# Substitutions in a nanobody against the KH-like domain of Der

The target is the KH-like domain of the GTPase Der from Halorhodospira halophila.

Target sequence: RDLATPELNDALQEALANHQPPLSRGRRIKLRYAHQGGHNPPVIVIHGNQVQRLPRAYMRYLENFFRDTFDLYGTPVRIECRASD

Starting nanobody, numbered sequentially: QVQLVESGGGLVQPGGSLRLSCVASGFSDFMFRKGYMGWFRQAPGKEREGLSRISGGSDVDTSYSDSVKGRFTISRDNAKNTVYLQMNSLKPEDTAVYYCARWHKGGGLGSTPSYWGQGTQVTVSS

The two are predicted to dock like this:
């Protein structure tokens, strides 16, 4: 399924407003923007700062949030994080 | 940014009716349709109470608290980014500030919404 980049970023902003990322090394882990990286299974790529340090529980939160938002029930949703720099 | 703005409150006699509206702004049309919307109220000196919730998506589902079931009806118009609460057979006990609210999918009336409106006063008095 094609996931439009504007919709992914709208969803990301609501996910952050609902539950912000934790601190790592005294600084907020920052999720800046998202795009699709694959289709079967859906892969959502999130760029940001310190994103490789996101706890497993937060990654599961994001997976569930995107699954619910895009009606991907019964589909493995993958989040790939890429640090900026 | 995201705002939920309620309107339609006012003074009404017991047995009367009011229709509340909640206009959402700052959401894309896509994200508005996906969120659950609902209504809460808070009377002076009381805890905020969940009243009704309406699901997002194509399969519309509604729920009501026992205190309003059968008297209040929630509905939504996704083309206008608006949610409504039709309140019939109003009682003095319904006097409160009424709040529009939004959840991401999966929350119940007992769960904490992610967004709140500013509130609109409803007063039911003879």
């Amino acid at each position: 399924r094609d996931l439009a980049t504007p919709e992914l970023n709208d969803a990301l902003q609501e996910a952050l407003a609902n539950h912000q990322p934790p601190l790592s090394r005294g600084r907020r882990i920052k999720l800046r923007y998202a795009h699709q990286g694959g289709h079967n299974p859906p892969v959502i790529v999130i760029h940001g700062n310190q994103v490789q340090r996101l706890p497993r529980a937060y990654m599961r939160y994001l997976e569930n949030f995107f699954r619910d938002t895009f009606d991907l029930y019964g589909t493995p949703v993958r989040i790939e994080c890429r640090a900026s720099d | 940014q995201v705002q939920l703005v309620e309107s339609g409150g006012g003074l009404v006699q017991p047995g009367g009716s009011l229709r509340l509206s909640c206009v959402a702004s700052g959401f894309s049309d896509f994200m508005f349709r996906k969120g659950y919307m609902g209504w809460f109220r808070q009377a002076p000196g009381k805890e905020r109470e969940g009243l009704s919730r309406i699901s997002g998506g194509s399969d519309v589902d509604t729920s009501y608290s026992d205190s309003v079931k059968g008297r209040f009806t929630i509905s939504r118009d996704n083309a206008k980014n608006t949610v409504y609460l039709q309140m019939n057979s109003l009682k003095p006990e319904d006097t409160a500030v009424y709040y529009c609210a939004r959840w991401h999918k999966g929350g119940g009336l007992g769960s904490t919404p992610s967004y709140w409106g500013q509130g609109t006063q409803v007063t039911v008095s003879s």

None of these binders has been made or tested; all structures and binding effects are predictions.

## Design 1: F30I+K34T+R102Y

In the starting nanobody, our first parent, CDR1 residue F30 rests against target E7, T69 and F70. Nearby, binder K34 touches target T69 and forms a salt bridge with D71, while R102 in CDR3 pairs with target E14.

Our model suggests that these substitutions hinder recognition of the target. No reliable pose emerges. Losing both salt bridges to an acidic surface is a plausible cost, though the individual effects cannot be separated.

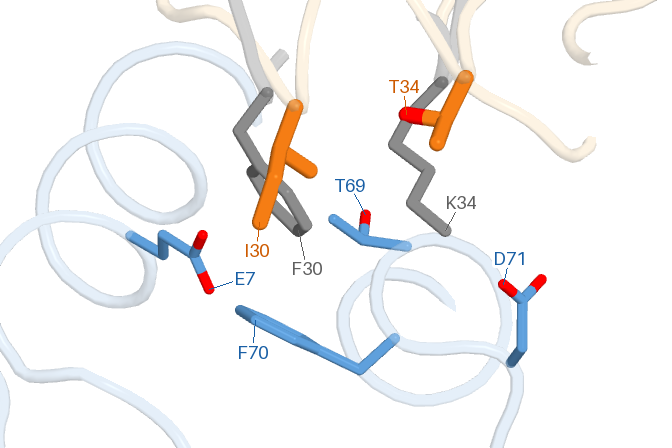
F30I+K34T laid onto the parent's pose near target E7, T69, F70 and D71, with old side chains gray, new ones orange and target residues blue. Each close-up shows one of several predicted models, with close polar atoms joined by dashes; the discussion ignores those that don't recur across predictions.

## Design 2: F30W

The binder's phenyl ring, lying against target E7, T69 and F70, becomes a larger indole. Predicted binding is worse than the parent's. The new ring cannot be placed with confidence; perhaps the loop as it stands accommodates it poorly.

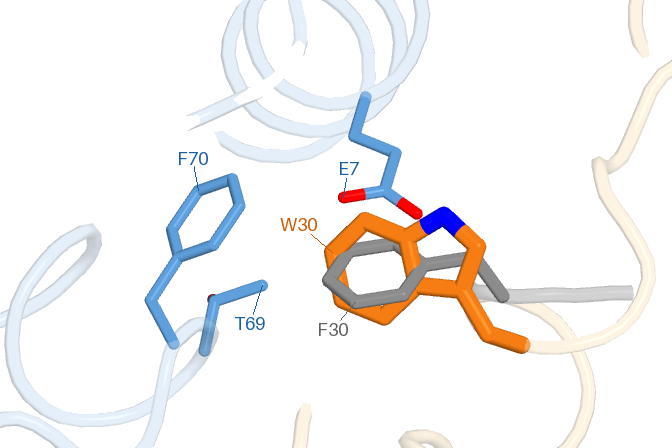
F30W beside target E7, T69 and F70.

## Design 3: F30L+K34T+S114V

Binder F30 and K34 together cover target E7 and T69 through D71, and S114 in CDR3 hydrogen-bonds to target N18. With these substitutions, computed affinity falls. The pose is uncertain, but threonine lacks lysine's charge and valine lacks serine's hydroxyl, so lost polar contacts may contribute.

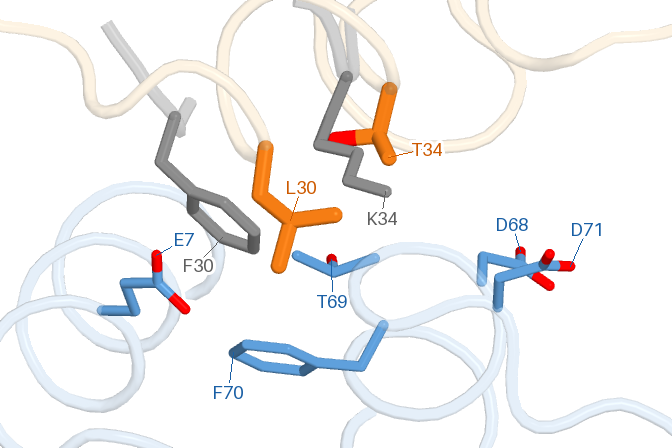
F30L+K34T with target E7, D68, T69, F70 and D71.

## Design 4: F30N+H104M+K105I

Along with the ring facing target F70, two CDR3 residues change: H104, which touches target F65, and K105, which lies against target D68 and hydrogen-bonds to Y73. The model suggests that this combination impairs recognition. It yields no dependable arrangement, and the cost could come from either loop.

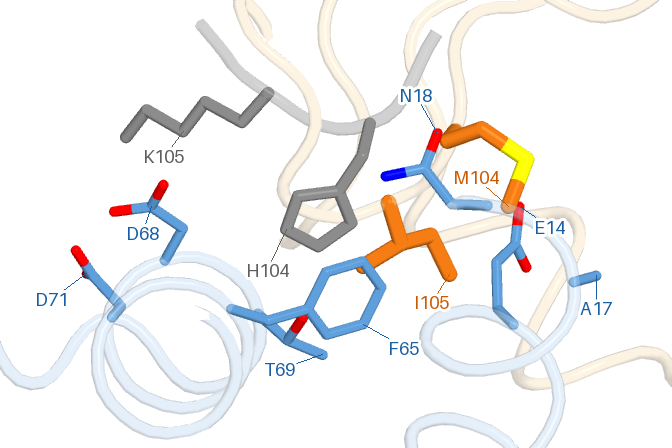
H104M+K105I with target E14, A17, N18, F65, D68, T69 and D71.

## Design 5: S28A+F30W+K105F

S28 in CDR1 hydrogen-bonds to target D10. Binder F30 meets target E7, T69 and F70, and binder K105 meets target D68 and Y73. Modelled binding is weaker than the parent's, and the new contacts are unresolved. F30W is already unfavorable alone in this parent; removing a hydroxyl and a positive charge near aspartates may also matter.

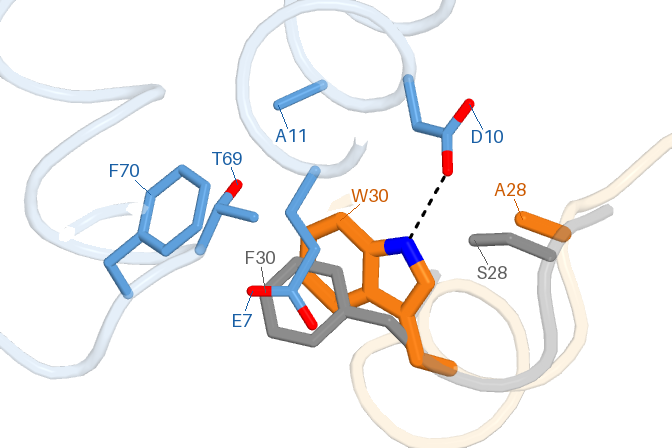
S28A+F30W near target E7, D10, A11, T69 and F70.

## Design 6: F27Y+S28E+K34S

All three positions lie in CDR1: F27 only grazes target E14, S28 bonds to target D10, and K34 pairs with target D71. Expected affinity drops, and no clear binding mode appears. Adding a negative charge while removing a positive one probably suits this acidic site poorly.

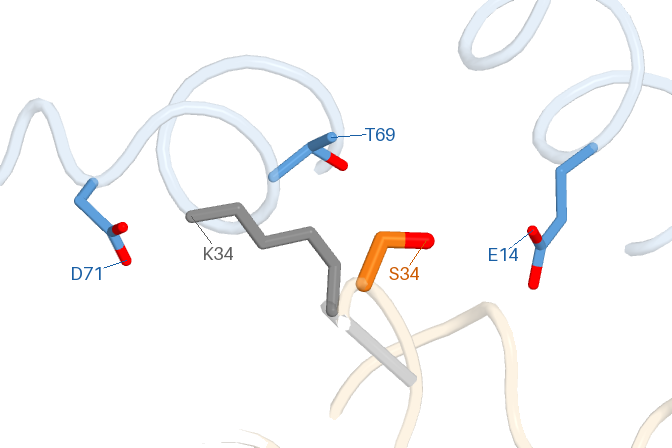
K34S laid onto the parent's pose near target E14, T69 and D71.

## Design 7: F30L

Leucine alone replaces the binder's ring against target E7, T69 and F70. Our model points to poorer recognition. Although the geometry is undetermined, the result suggests that hydrophobicity is not enough: a branched side chain may cover this patch less well than a flat ring.

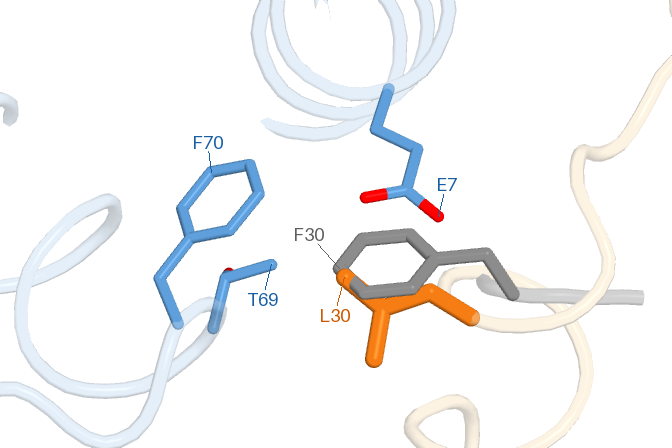
F30L beside target E7, T69 and F70.

## Design 8: F30K

The same ring, next to target E7, gives way to a flexible, positive side chain. Binding is predicted to be worse than the parent's. Lysine could in principle pair with that glutamate, but no trustworthy pose supports this, and lost aromatic packing likely outweighs any attraction.

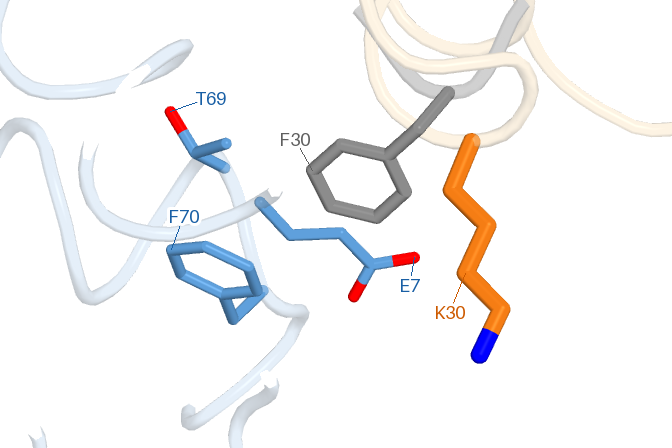
F30K beside target E7, T69 and F70.

## Design 9: S28Y

Binder S28 offers its hydroxyl to target D10, and tyrosine carries the same group on a much longer side chain. Computed affinity declines. The complex is poorly defined, but the ring may hold the hydroxyl too far out to preserve the hydrogen bond.

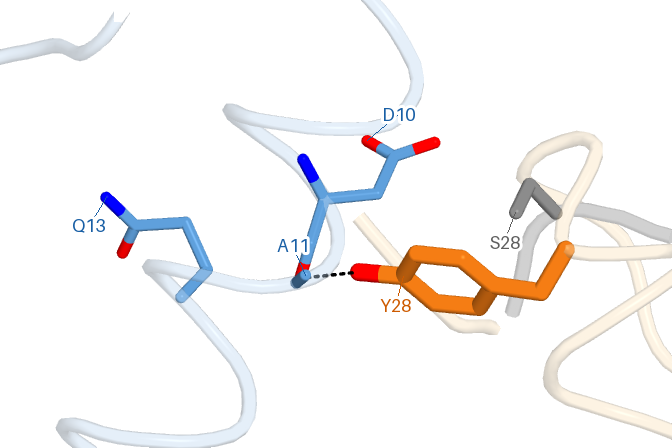
S28Y near target D10, A11 and Q13.

## Design 10: F30V

Small, branched valine takes the binder position facing target E7, T69 and F70. The model suggests that recognition suffers, and it settles on no pose. Valine is probably too short to span the patch. The starting nanobody remains the parent.

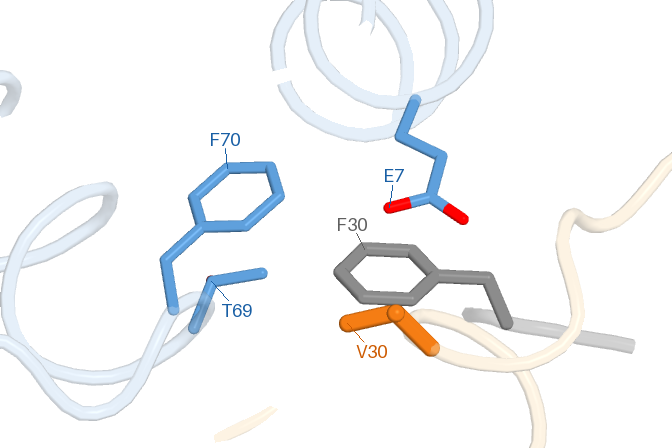
F30V beside target E7, T69 and F70.

## Design 11: D29S+F30W+G56L

Neither D29 in CDR1 nor G56 in CDR2 makes lasting contact with the target, whereas binder F30 sits on target E7, T69 and F70. Predicted binding is better than the parent's, and all three substitutions carry forward.

W30 keeps the old ring's partners and also reaches target D10, while S29 and L56 still make no consistent contact. Elsewhere, binder K105 gains a hydrogen bond to the backbone of target D68, binder Y115 meets target A17, and binder M31 loses its contact with target T69.

Since F30W alone is unfavorable, the gain seems to need D29S, G56L or both. Removing an aspartate may ease repulsion from the acidic target, or the loops may shift, but the contacts do not settle this.

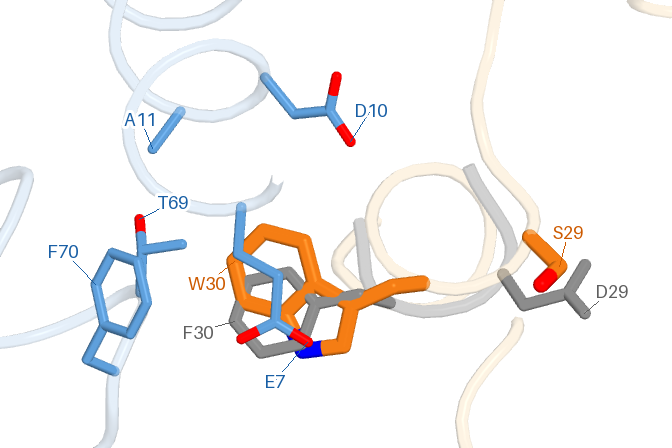
D29S+F30W with target E7, D10, A11, T69 and F70.

## Design 12: H104Q

In the new parent, H104 lies against target E14, F65 and T69 and hydrogen-bonds to that threonine. With glutamine here, modelled affinity falls sharply. No convincing pose remains. Glutamine may take up room without reproducing the fit of the flat imidazole.

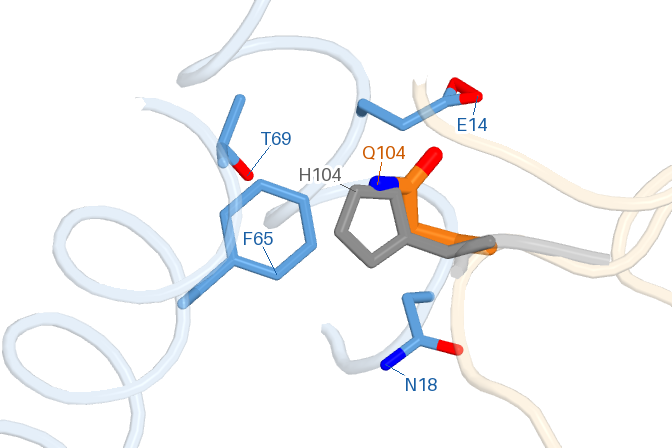
H104Q among target E14, N18, F65 and T69.

## Design 13: S28R+K105P+Y115W

Binder S28 bonds to target D10, and binder K105 bonds to the backbone of target D68 while pairing with D71. In CDR3, Y115 hydrogen-bonds to target E14 and touches A17.

Our model suggests that these substitutions severely hinder recognition, leaving the contacts unknown. Proline cannot make lysine's salt bridge and constrains the backbone, though either of the enlarged side chains could also be responsible.

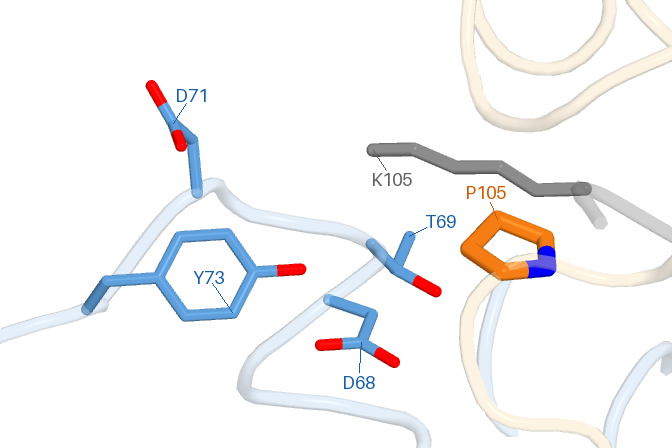
K105P near target D68, T69, D71 and Y73.

## Design 14: H104E+K105G+Y115A

These CDR3 residues together engage target E14, A17, F65, D68, T69 and D71. Expected binding is far worse than the parent's, with no credible pose. Plausibly, placing a carboxylate near target E14 while deleting a salt bridge and a tyrosine's contacts leaves the loop little grip.

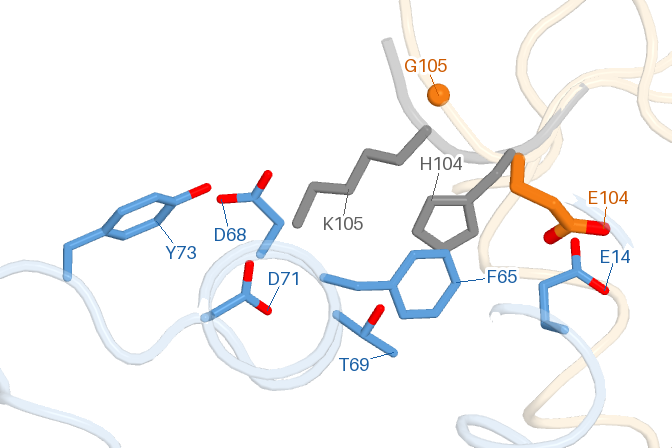
H104E+K105G laid onto the parent's pose near target E14, F65, D68, T69, D71 and Y73.

## Design 15: W30K

Lysine replaces the binder's indole, which covers target E7, D10, T69 and F70. Computed affinity drops steeply, and the binder's placement becomes uncertain. As with F30K, positive charge appears to be a poor replacement for a broad aromatic surface.

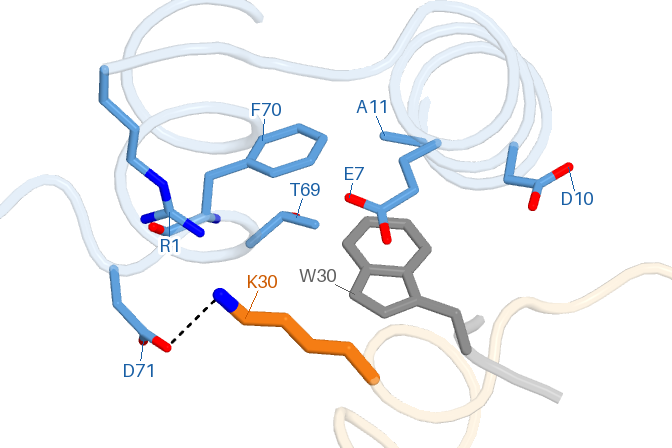
W30K with target R1, E7, D10, A11, T69, F70 and D71.

## Design 16: S28E

The binder serine that hydrogen-bonds to target D10 becomes glutamate. The model suggests much poorer recognition and gives no firm pose. The likely reason is that a small hydrogen-bond donor has become a carboxylate facing another carboxylate.

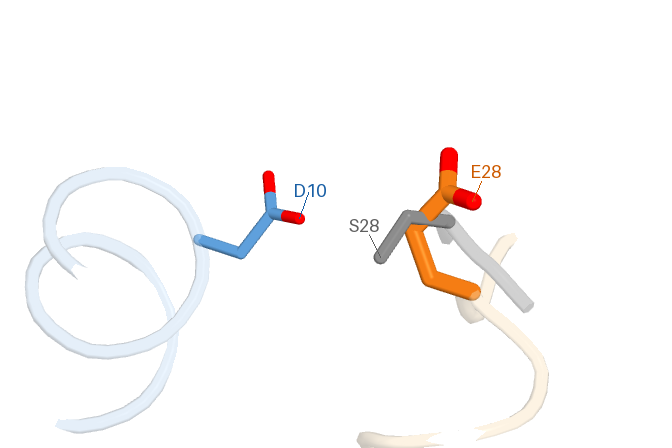
S28E beside target D10.

## Design 17: H104G

Glycine removes the binder side chain that contacts target E14, F65 and T69. Predicted binding is far better than the parent's, and the substitution is kept.

The backbone of G104 now hydrogen-bonds to target E14. That glutamate also gains packing from binder R102 and a hydrogen bond from binder S114, and binder M31 returns to target T69. Hydrogen bonds are lost from binder K105 to the target D68 backbone and from binder S114 to target N18.

Glycine's small size and flexibility may let CDR3 close around target E14. This reading also fits H104Q, which would give up the ring without freeing the space.

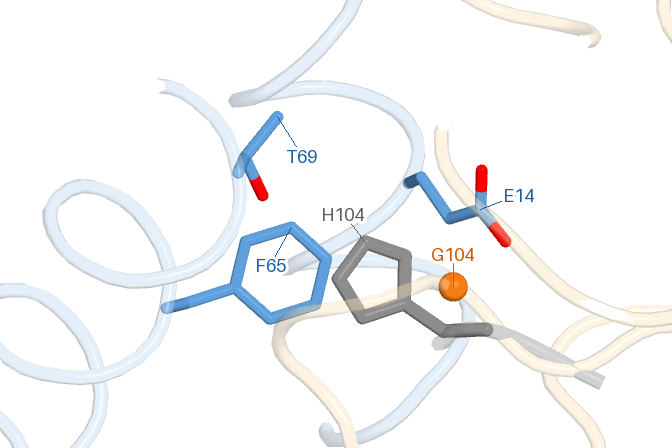
H104G with target E14, F65 and T69.

## The resulting nanobody

The best design overall is design 17, which carries D29S+F30W+G56L+H104G. It is predicted to bind far better than the start, and its interface is modelled with confidence.

Final sequence: QVQLVESGGGLVQPGGSLRLSCVASGFSSWMFRKGYMGWFRQAPGKEREGLSRISLGSDVDTSYSDSVKGRFTISRDNAKNTVYLQMNSLKPEDTAVYYCARWGKGGGLGSTPSYWGQGTQVTVSS

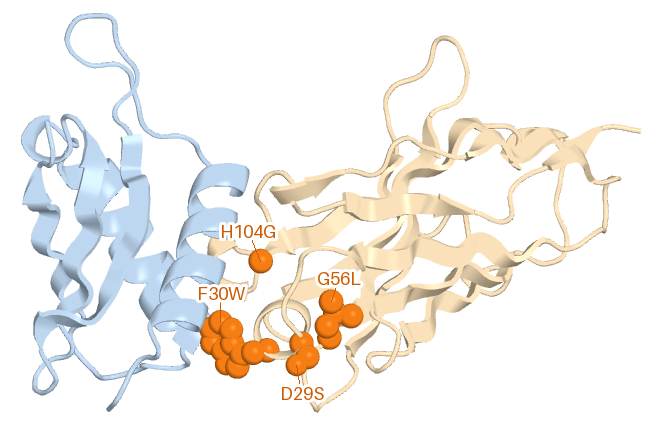
The whole final complex, with the target pale blue, the binder pale orange and side chains that differ from the start as orange spheres.

## What this target wants from a binder

The predictions favor aromatic packing surrounded by hydrogen-bond donors and positive charges on this acidic, largely helical site. In CDR1, that means a small donor, S28, for target D10 and a ring at position 30 over target E7, T69 and F70. Tryptophan is favored there only in the company of D29S+G56L. Binder M31, never varied, adds packing against target D10, A11, E14 and T69.

In CDR3, the predictions favor glycine at 104, with binder R102, S114 and Y115 gathered around target E14. Binder K34 and K105 both form salt bridges with target D71. These five supporting residues change only in combinations, so their individual importance is inferred.

The predictions argue against nonaromatic residues at binder position 30, bulky or acidic ones at 28, glutamine at 104, and combinations that remove the positive charges facing target E14 and D71.